# Nanobody design against thioredoxin-dependent peroxiredoxin

The target is a thioredoxin-dependent peroxiredoxin from Alphaproteobacteria.

Target sequence: MREGLRLPSVELPATTGGSIDLSTLEERALLVLYPWTGRPGTPNPPRWDDIPGAHGSTPELEGFRDSAERFENAGIAIFGLSRQDTAWQRELAERLSLSFPLLSDVDDKLWPALGAPTFETGGEIYLKRATLLVENGQVAAVFADIADPAGHATDLLQRLLG

Starting nanobody, numbered sequentially along its chain: QVQLVETGGGLVQPGGSLRLSCTASGFTSRIIYEYWVRQAPGKGLEWLSGIKPNGGRTSYARSVKGRFTISRDNAKNTLYLQMNSLQPDDTAVYFCVKLTYDREKREVDQYWGQGTQVTVSS

Folding the sequences together gives this model.
Amino acid sequence: MREGLRLPSVELPATTGGSIDLSTLEERALLVLYPWTGRPGTPNPPRWDDIPGAHGSTPELEGFRDSAERFENAGIAIFGLSRQDTAWQRELAERLSLSFPLLSDVDDKLWPALGAPTFETGGEIYLKRATLLVENGQVAAVFADIADPAGHATDLLQRLLG
Amino acid sequence: QVQLVETGGGLVQPGGSLRLSCTASGFTSRIIYEYWVRQAPGKGLEWLSGIKPNGGRTSYARSVKGRFTISRDNAKNTLYLQMNSLQPDDTAVYFCVKLTYDREKREVDQYWGQGTQVTVSS
């Protein structure tokens, strides 16, 4: 992932219904890449506690939810992205009352062209945690090495608006 | 040396058909996904269609669904894109792309062919 990278034209299913193509978006947007979110009563993927950065997607998305109005007032849309399917993502979006879409890359259409780094466990591939600022269909900034997923949205507000 | 070679491009009249082929050689890691993208003159990349291994799930961009068909011949190690009802705005360089999993690095590698030109013109 690099600044200046032009997003490919690809439609991804969204938790809010239909499909979204980020390459055509006119406003600025944060694309929040996250590995995986669980459901109450389901186990984590194998070795999840042992993989740096694997935990934290739910509190990260809650942080973006809690800051969503401030991003909206600044003209910045929010989209989440993982390789989970839309039905899985929709359960979480409803349970957390997210105000922004989660996009499913279950078909591996977008993340390879972004050069998004991954990790593997249990035979499945997961996107490493990162956030892209997208402007005019291009990556304007890359935020990686997120040590505090729960505080990430607040940190970005300060960096971008502050 | 990993190599992907696209063939089957060329000039065709509107309404015509072409079949693109992508032959792979030198792969030692497990292929986990294969897809086609295109790039029209002066435009960005457009994802068209993908297929999971072993004839698994296929998917299509709305712009080509119903006209294009992705398929794979495992015996020939060749990926295909059958393109029907071609129109002038299908003119582009078409690339095949393969994702492999490197078990030692625990990373996904991405390989691109050189591209093949498709021109739809009367």
């Amino acid at each position: 992932m690099r600044e200046g990278l032009r997003l490919p034209s690809v439609e991804l299913p969204a938790t809010t219904g239909g499909s979204i193509d980020l390459s055509t978006l006119e406003e600025r947007a944060l694309l929040v890449l996250y590995p995986w979110t669980g459901r109450p009563g389901t186990p984590n993927p194998p070795r999840w506690d042992d993989i740096p950065g694997a935990h934290g997607s739910t509190p990260e998305l809650e942080g973006f939810r809690d800051s969503a109005e401030r991003f909206e007032n600044a003209g910045i849309a929010i989209f989440g992205l993982s390789r989970q399917d839309t039905a899985w993502q929709r359960e979480l979006a409803e349970r957390l009352s997210l105000s922004f879409p989660l996009l499913s890359d279950v078909d591996d259409k977008l993340w390879p062209a972004l050069g998004a780094p991954t990790f593997e466990t249990g035979g499945e591939i997961y996107l490493k945690r990162a956030t892209l600022l997208v402007e005019n269909g291009q990556v304007a900034a890359v935020f990686a090495d997120i040590a505090d997923p729960a505080g990430h949205a607040t940190d970005l507000l300060q960096r971008l608006l502050g | 040396q990993v190599q992907l070679v696209e063939t089957g491009g060329g000039l065709v009249q509107p309404g015509g058909s072409l079949r693109l082929s992508c032959t792979a050689s030198g792969f030692t890691s497990r292929i986990i996904y294969e897809y086609w993208v295109r790039q029209a003159p002066g435009k960005g990349l457009e994802w068209l269609s993908g297929i999971k291994p072993n004839g698994g799930r296929t998917s299509y961009a709305r712009s080509v669904k119903g006209r294009f068909t992705i398929s794979r011949d495992n015996a020939k190690n060749t990926l295909y894109l059958q393109m029907n009802s071609l129109q002038p705005d299908d003119t582009a360089v078409y690339f095949c792309v393969k994702l492999t999993y490197d078990r030692e690095k625990r990373e996904v590698d991405q390989y691109w062919g050189q591209g093949t030109q498709v021109t739809v013109s009367s």

Every structure here, and every gain, loss or lack of change, is a computed estimate rather than a measurement.

## Round 1: I32F and K52I

Making I32F in CDR1 and K52I in CDR2 of the starting nanobody has a strongly negative predicted effect. Binder Ile32 only grazes target Ile125, but Lys52 forms a salt bridge with target Asp108 and a hydrogen bond to the Val106 backbone. The variant has no reliable docking position. Isoleucine cannot make the lysine's polar bonds, a plausible cause, though the bulkier Phe32 may contribute. The starting design remains the incumbent.

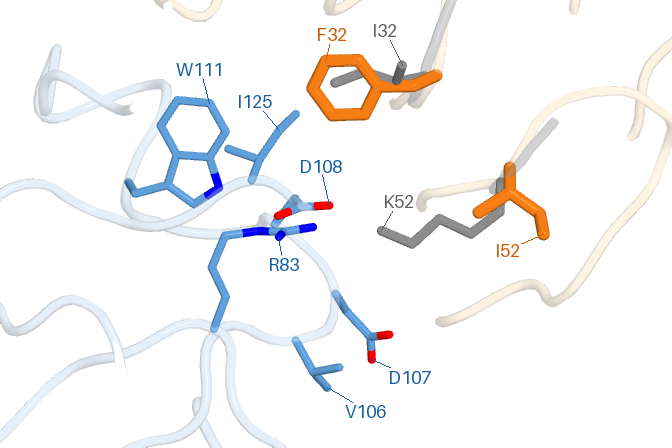
K52I and I32F overlaid on the earlier pose near target Val106, Asp108 and Ile125, with old side chains gray, new ones orange and target residues blue. Each close-up shows one of several predicted models, with close polar atoms joined by dashes; the text follows the consensus of the predictions, so the two can differ.

## Round 2: Y33N and Q110Y

For Y33N with Q110Y, the predicted effect is positive, and both enter the incumbent. Binder Asn33 keeps the tyrosine's hydrogen bond to the backbone of target Asp107 and swaps packing against Asp108 for a hydrogen bond. In CDR3, Tyr110 still rests on target Pro112 but lacks the glutamine's bond to its backbone.

The nanobody also shifts. Its framework residues Leu45 and Trp47 lose their backbone pairing with target Ser9, while its Arg30 reaches target Glu120 and Gly123, and its Tyr35 bonds to the Asp107 backbone. Neither replacement can be credited alone.

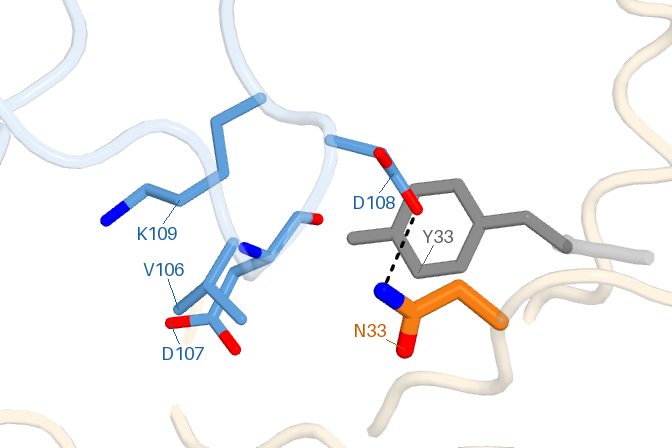
Y33N beside target Val106, Asp107, Asp108 and Lys109.

## Round 3: V108I

The CDR3 replacement V108I has a large negative predicted effect and is discarded. Both side chains lie against target Trp111 and Pro112. Elsewhere, binder Tyr101 loses contact with Trp111 and binder Lys52 stops packing against target Val106, although other contacts appear. The extra carbon may crowd a snug site, but the contacts do not clearly explain so large a drop.

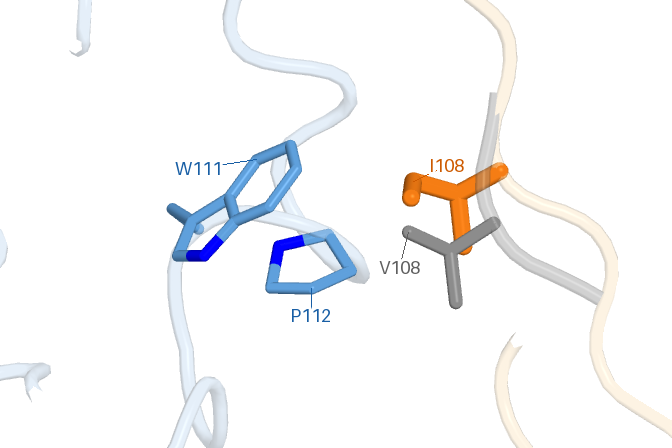
V108I against target Trp111 and Pro112.

## Round 4: Y101P

With Y101P in CDR3, the predicted effect is strongly negative, so the tyrosine stays. Binder Tyr101 sets its ring against target Trp111 and Ile125 and hydrogen-bonds to Thr118, whereas the proline variant cannot be placed with confidence. Proline offers neither an aromatic face nor a hydroxyl, and it may also distort the loop.

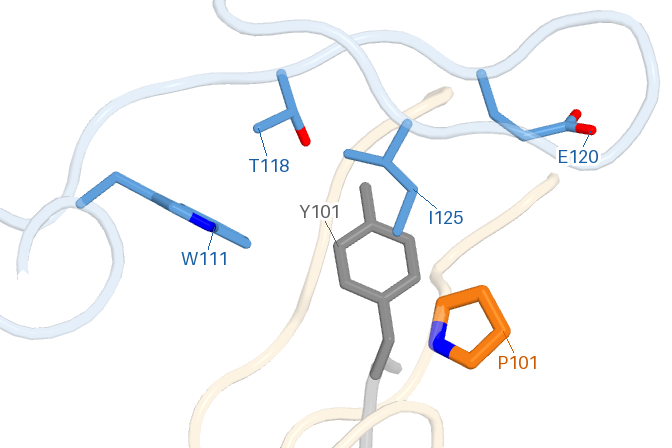
Y101P with target Trp111, Thr118, Glu120 and Ile125.

## Round 5: K52P and Y110A

Pairing K52P with Y110A gives a negative predicted effect, and the incumbent holds. Binder Pro52 gives up the lysine's bonds to target Val106 and Asp108, and binder Ala110 has no lasting contact with target Pro112. The pose moves, restoring a framework bond to target Ser9 while binder Arg30 loses its salt bridge. Either smaller side chain could be responsible.

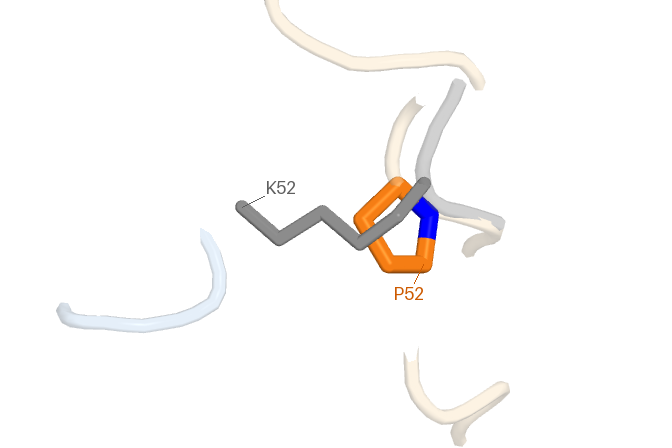
K52P with the old binder overlaid on the new pose and no target residue near enough to draw.

## Round 6: R30S and N33F

The predicted effect of R30S with N33F is strongly negative, and neither is kept. In the incumbent, Arg30 pairs with target Glu120 and bonds to the Gly123 backbone, while Asn33 bonds to target Asp107 and Asp108. No dependable pose emerges for the variant. Serine lacks arginine's reach and charge, and a phenyl ring cannot replace the amide's hydrogen bonds, so both may hurt.

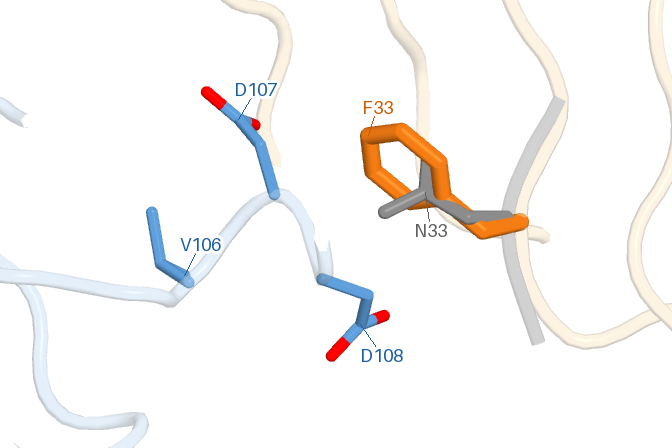
N33F overlaid on the earlier pose beside target Val106, Asp107 and Asp108.

## Round 7: R57S and Y101R

R57S and Y101R together have a strongly negative predicted effect, leaving the incumbent unchanged. Binder Arg57 has a salt bridge to target Asp85 and lies against Val106, and binder Tyr101 covers target Trp111 and Ile125. The variant's placement is uncertain. A charged arginine probably suits that nonpolar patch poorly, though its effect cannot be separated from the shortening at position 57.

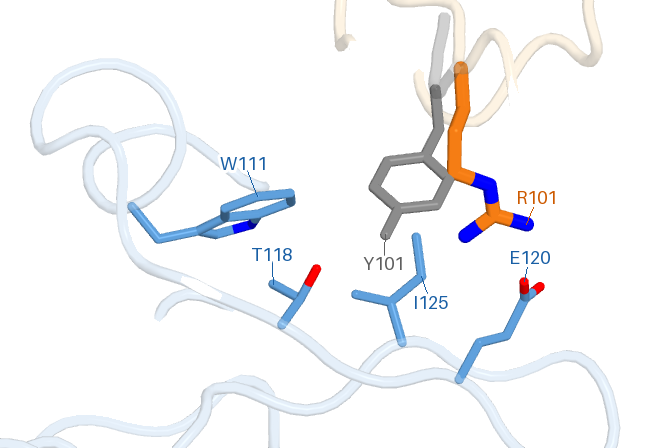
Y101R overlaid on the earlier pose with target Trp111, Thr118, Glu120 and Ile125.

## Round 8: N33T

N33T has a positive predicted effect and joins the incumbent. Binder Thr33 packs against target Asp108 in place of the asparagine's hydrogen bonds. Binder Ile32 and Leu99 gain contact with target Trp111 and Pro112, respectively, and binder Arg62 forms a salt bridge with target Glu11. A compact, branched side chain that is still polar may let the surrounding surfaces fit more closely.

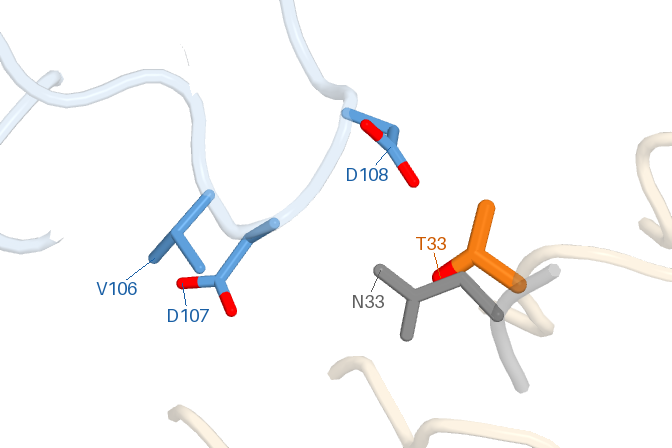
N33T next to target Val106, Asp107 and Asp108.

## Round 9: R103K and Y110E

For R103K with Y110E, the predicted effect is about neutral, and the incumbent stays. Binder Lys103 does not maintain the arginine's salt bridge to target Glu120. Binder Glu110 only brushes target Pro112 and Ala113, where the tyrosine packs and makes a backbone hydrogen bond. The binder's Arg30 contacts also go, but its framework pairs with target Ser9 again, which may offset the losses.

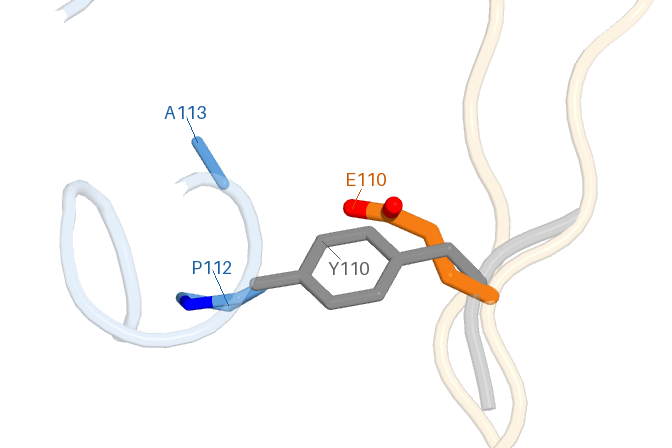
Y110E near target Pro112 and Ala113, with the old binder overlaid on the new pose.

## Round 10: R57Y

The predicted effect of R57Y in CDR2 is positive, making this variant the incumbent. Binder Arg57, by now salt-bridged to target Asp107, gives way to a tyrosine that keeps the contact with Val106 and also lies against Asp85. Nearby, binder Thr33 switches from packing to hydrogen bonding with target Asp108. A broad ring seems to serve this spot better than a flexible positive charge, despite the acidic neighbors.

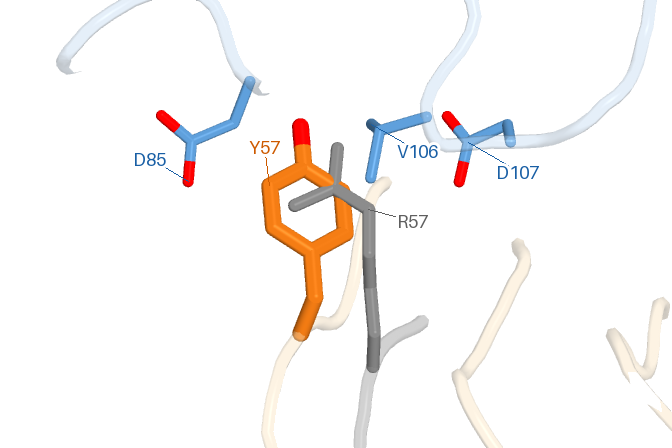
R57Y with target Asp85, Val106 and Asp107.

## Round 11: S59D and Y101F

Combining S59D with Y101F produces a large negative predicted effect, and both are dropped. Binder Ser59 hydrogen-bonds to target Asp107, whereas Asp59 puts a like charge beside it while gaining a salt bridge to target Lys109. Binder Phe101 touches target Glu120 and Ile125 but loses Trp111 and the bond to Thr118, and the pose shifts. Charge repulsion, the missing hydroxyl or both could explain the result.

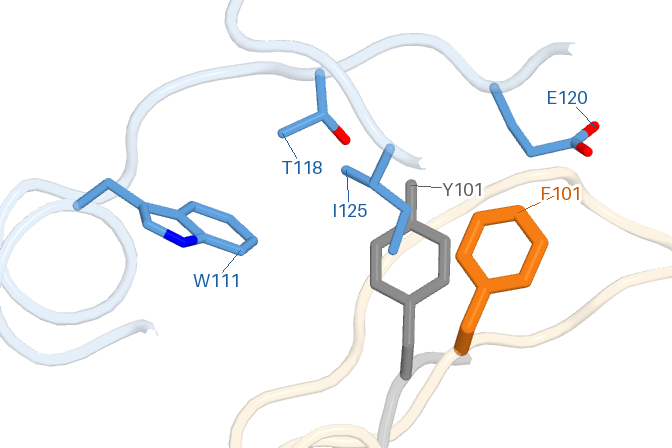
Y101F among target Trp111, Thr118, Glu120 and Ile125.

## Round 12: T33F and R103K

T33F with R103K is strongly negative in its predicted effect and is not adopted. In the incumbent, Thr33 fits against target Asp107 and bonds to Asp108, and Arg103 pairs with target Glu120. The variant finds no convincing binding position. A bulky nonpolar ring may sit badly against the acidic loop, but this round alone cannot apportion the loss.

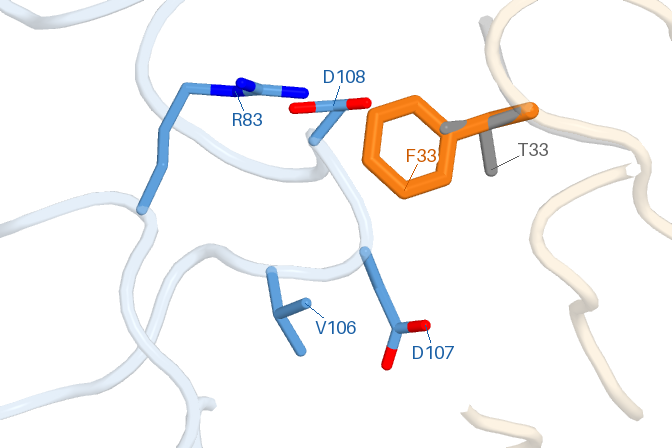
T33F overlaid on the earlier pose near target Arg83, Val106, Asp107 and Asp108.

## Round 13: R103K

On its own, R103K has an essentially neutral predicted effect, so the incumbent keeps its arginine. Binder Lys103 makes only glancing contact with target Glu120, where Arg103 packs and forms a salt bridge. That bridge appears dispensable, perhaps because binder Arg30 also pairs with Glu120. This points to T33F as the main problem in round 12.

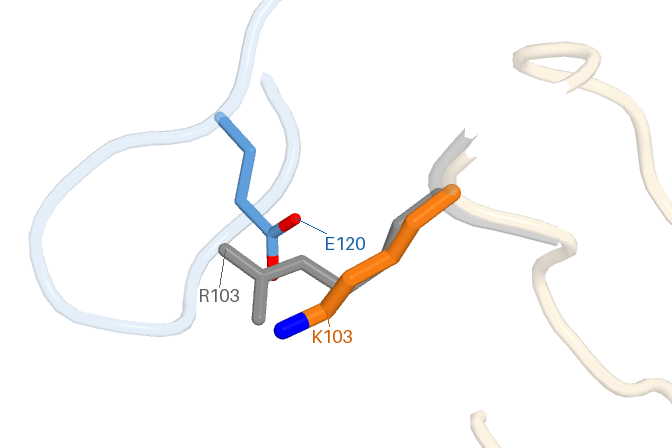
R103K beside target Glu120.

## Round 14: T33F and Y101S

When T33F is paired with Y101S, the predicted effect is strongly negative, and the incumbent stands. Binder Thr33 and Tyr101 engage the target's acidic loop and its Trp111 and Ile125 patch, respectively, and without them the variant is not reliably docked. Serine is probably too small to cover the patch, although Phe33 is already suspect and could account for the result.

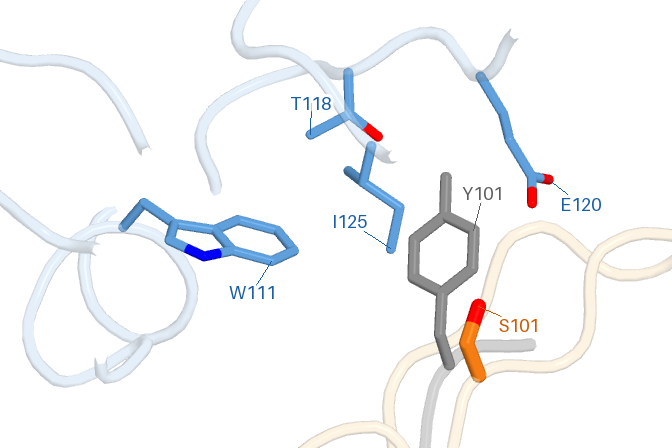
Y101S overlaid on the earlier pose with target Trp111, Thr118, Glu120 and Ile125.

## Round 15: K52D

The charge reversal K52D has a large negative predicted effect and is set aside. Binder Lys52 lies near the like-charged target Arg83, but it also pairs with Asp108 and both packs against and bonds to Val106. With aspartate, no trustworthy pose remains. Losing those contacts and facing Asp108 with another acid likely outweighs any attraction to Arg83.

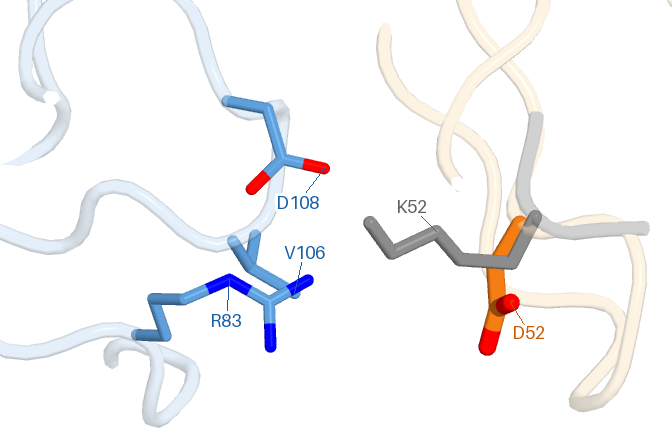
K52D overlaid on the earlier pose near target Arg83, Val106 and Asp108.

## Round 16: L99I and Y110N

The predicted effect of L99I with Y110N is strongly negative, so neither carries forward. Binder Leu99 and Tyr110 now touch the target only lightly. Their replacements both rest on target Pro112, with Ile99 also reaching Trp111 and Asn110 bonding to the Pro112 backbone. However, the nanobody moves, and its Arg30, Thr33 and Tyr35 lose bonds to target Glu120, Asp108 and Asp107, respectively. The local gains seem to come at the expense of CDR1.

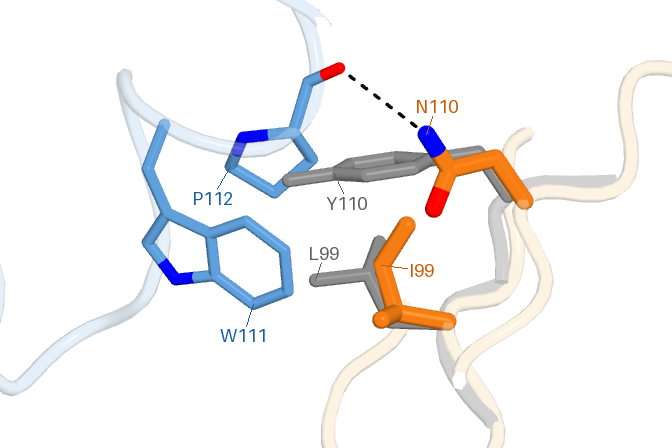
Y110N and L99I by target Trp111 and Pro112, with the old binder overlaid on the new pose.

## Round 17: K52D and V108P

K52D with V108P gives a strongly negative predicted effect, and the incumbent is retained. Binder Lys52 pairs with target Asp108 and binder Val108 sits on target Trp111 and Pro112, while the variant has no well-defined placement. K52D is damaging by itself, so the proline's share is unknown.

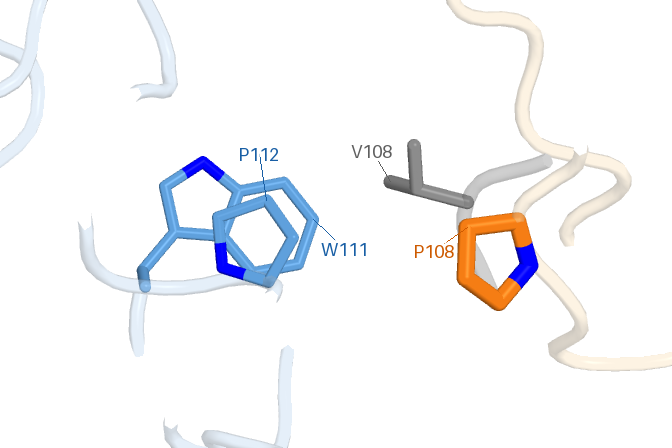
V108P overlaid on the earlier pose beside target Trp111 and Pro112.

## The final design: Y33T, R57Y and Q110Y

The best design overall comes from round 10 and carries Y33T (by way of asparagine), R57Y and Q110Y. Relative to the start, the predicted effect is strongly positive, and the interface is modelled with confidence.

Final sequence: QVQLVETGGGLVQPGGSLRLSCTASGFTSRIITEYWVRQAPGKGLEWLSGIKPNGGYTSYARSVKGRFTISRDNAKNTLYLQMNSLQPDDTAVYFCVKLTYDREKREVDYYWGQGTQVTVSS

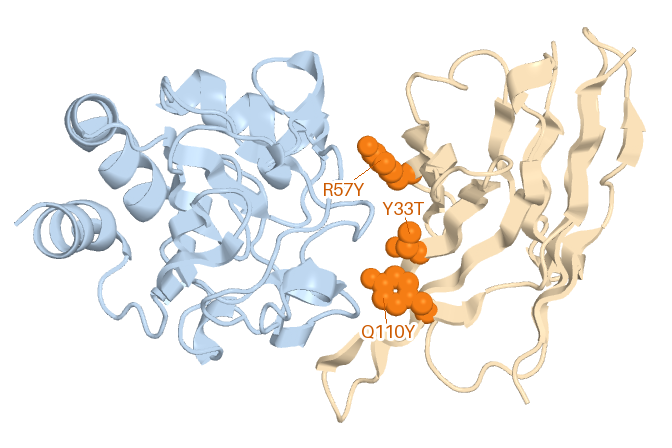
The final complex, with the target pale blue, the binder pale orange and side chains that differ from the start as orange spheres.

## What this target wants from a binder

At the target's loop from Val106 to Asp108, the predictions favor a lysine at binder position 52, a small polar threonine at 33 and a tyrosine ring at 57. Binder Tyr35 and Ser59 add hydrogen bonds there. On the nonpolar surface of target Trp111, Pro112 and Ile125, they favor binder Val108 and Tyr101, which also bonds to target Thr118. Binder Arg30 pairs with target Glu120, though it is never tested alone. Binder position 103 tolerates lysine, and the separate value of Tyr110 is unresolved.

The predictions disfavor aspartate at binder position 52, proline at 101 and even the modestly larger isoleucine at 108. Phenylalanine at 33 is probably harmful too, and paired replacements suggest caution over an acid at 59 or any other substitute for Lys52 or Tyr101. Extra contacts are not enough in themselves: no variant that regains framework pairing with target Ser9 while giving up the binder's Arg30 salt bridge is predicted to improve binding.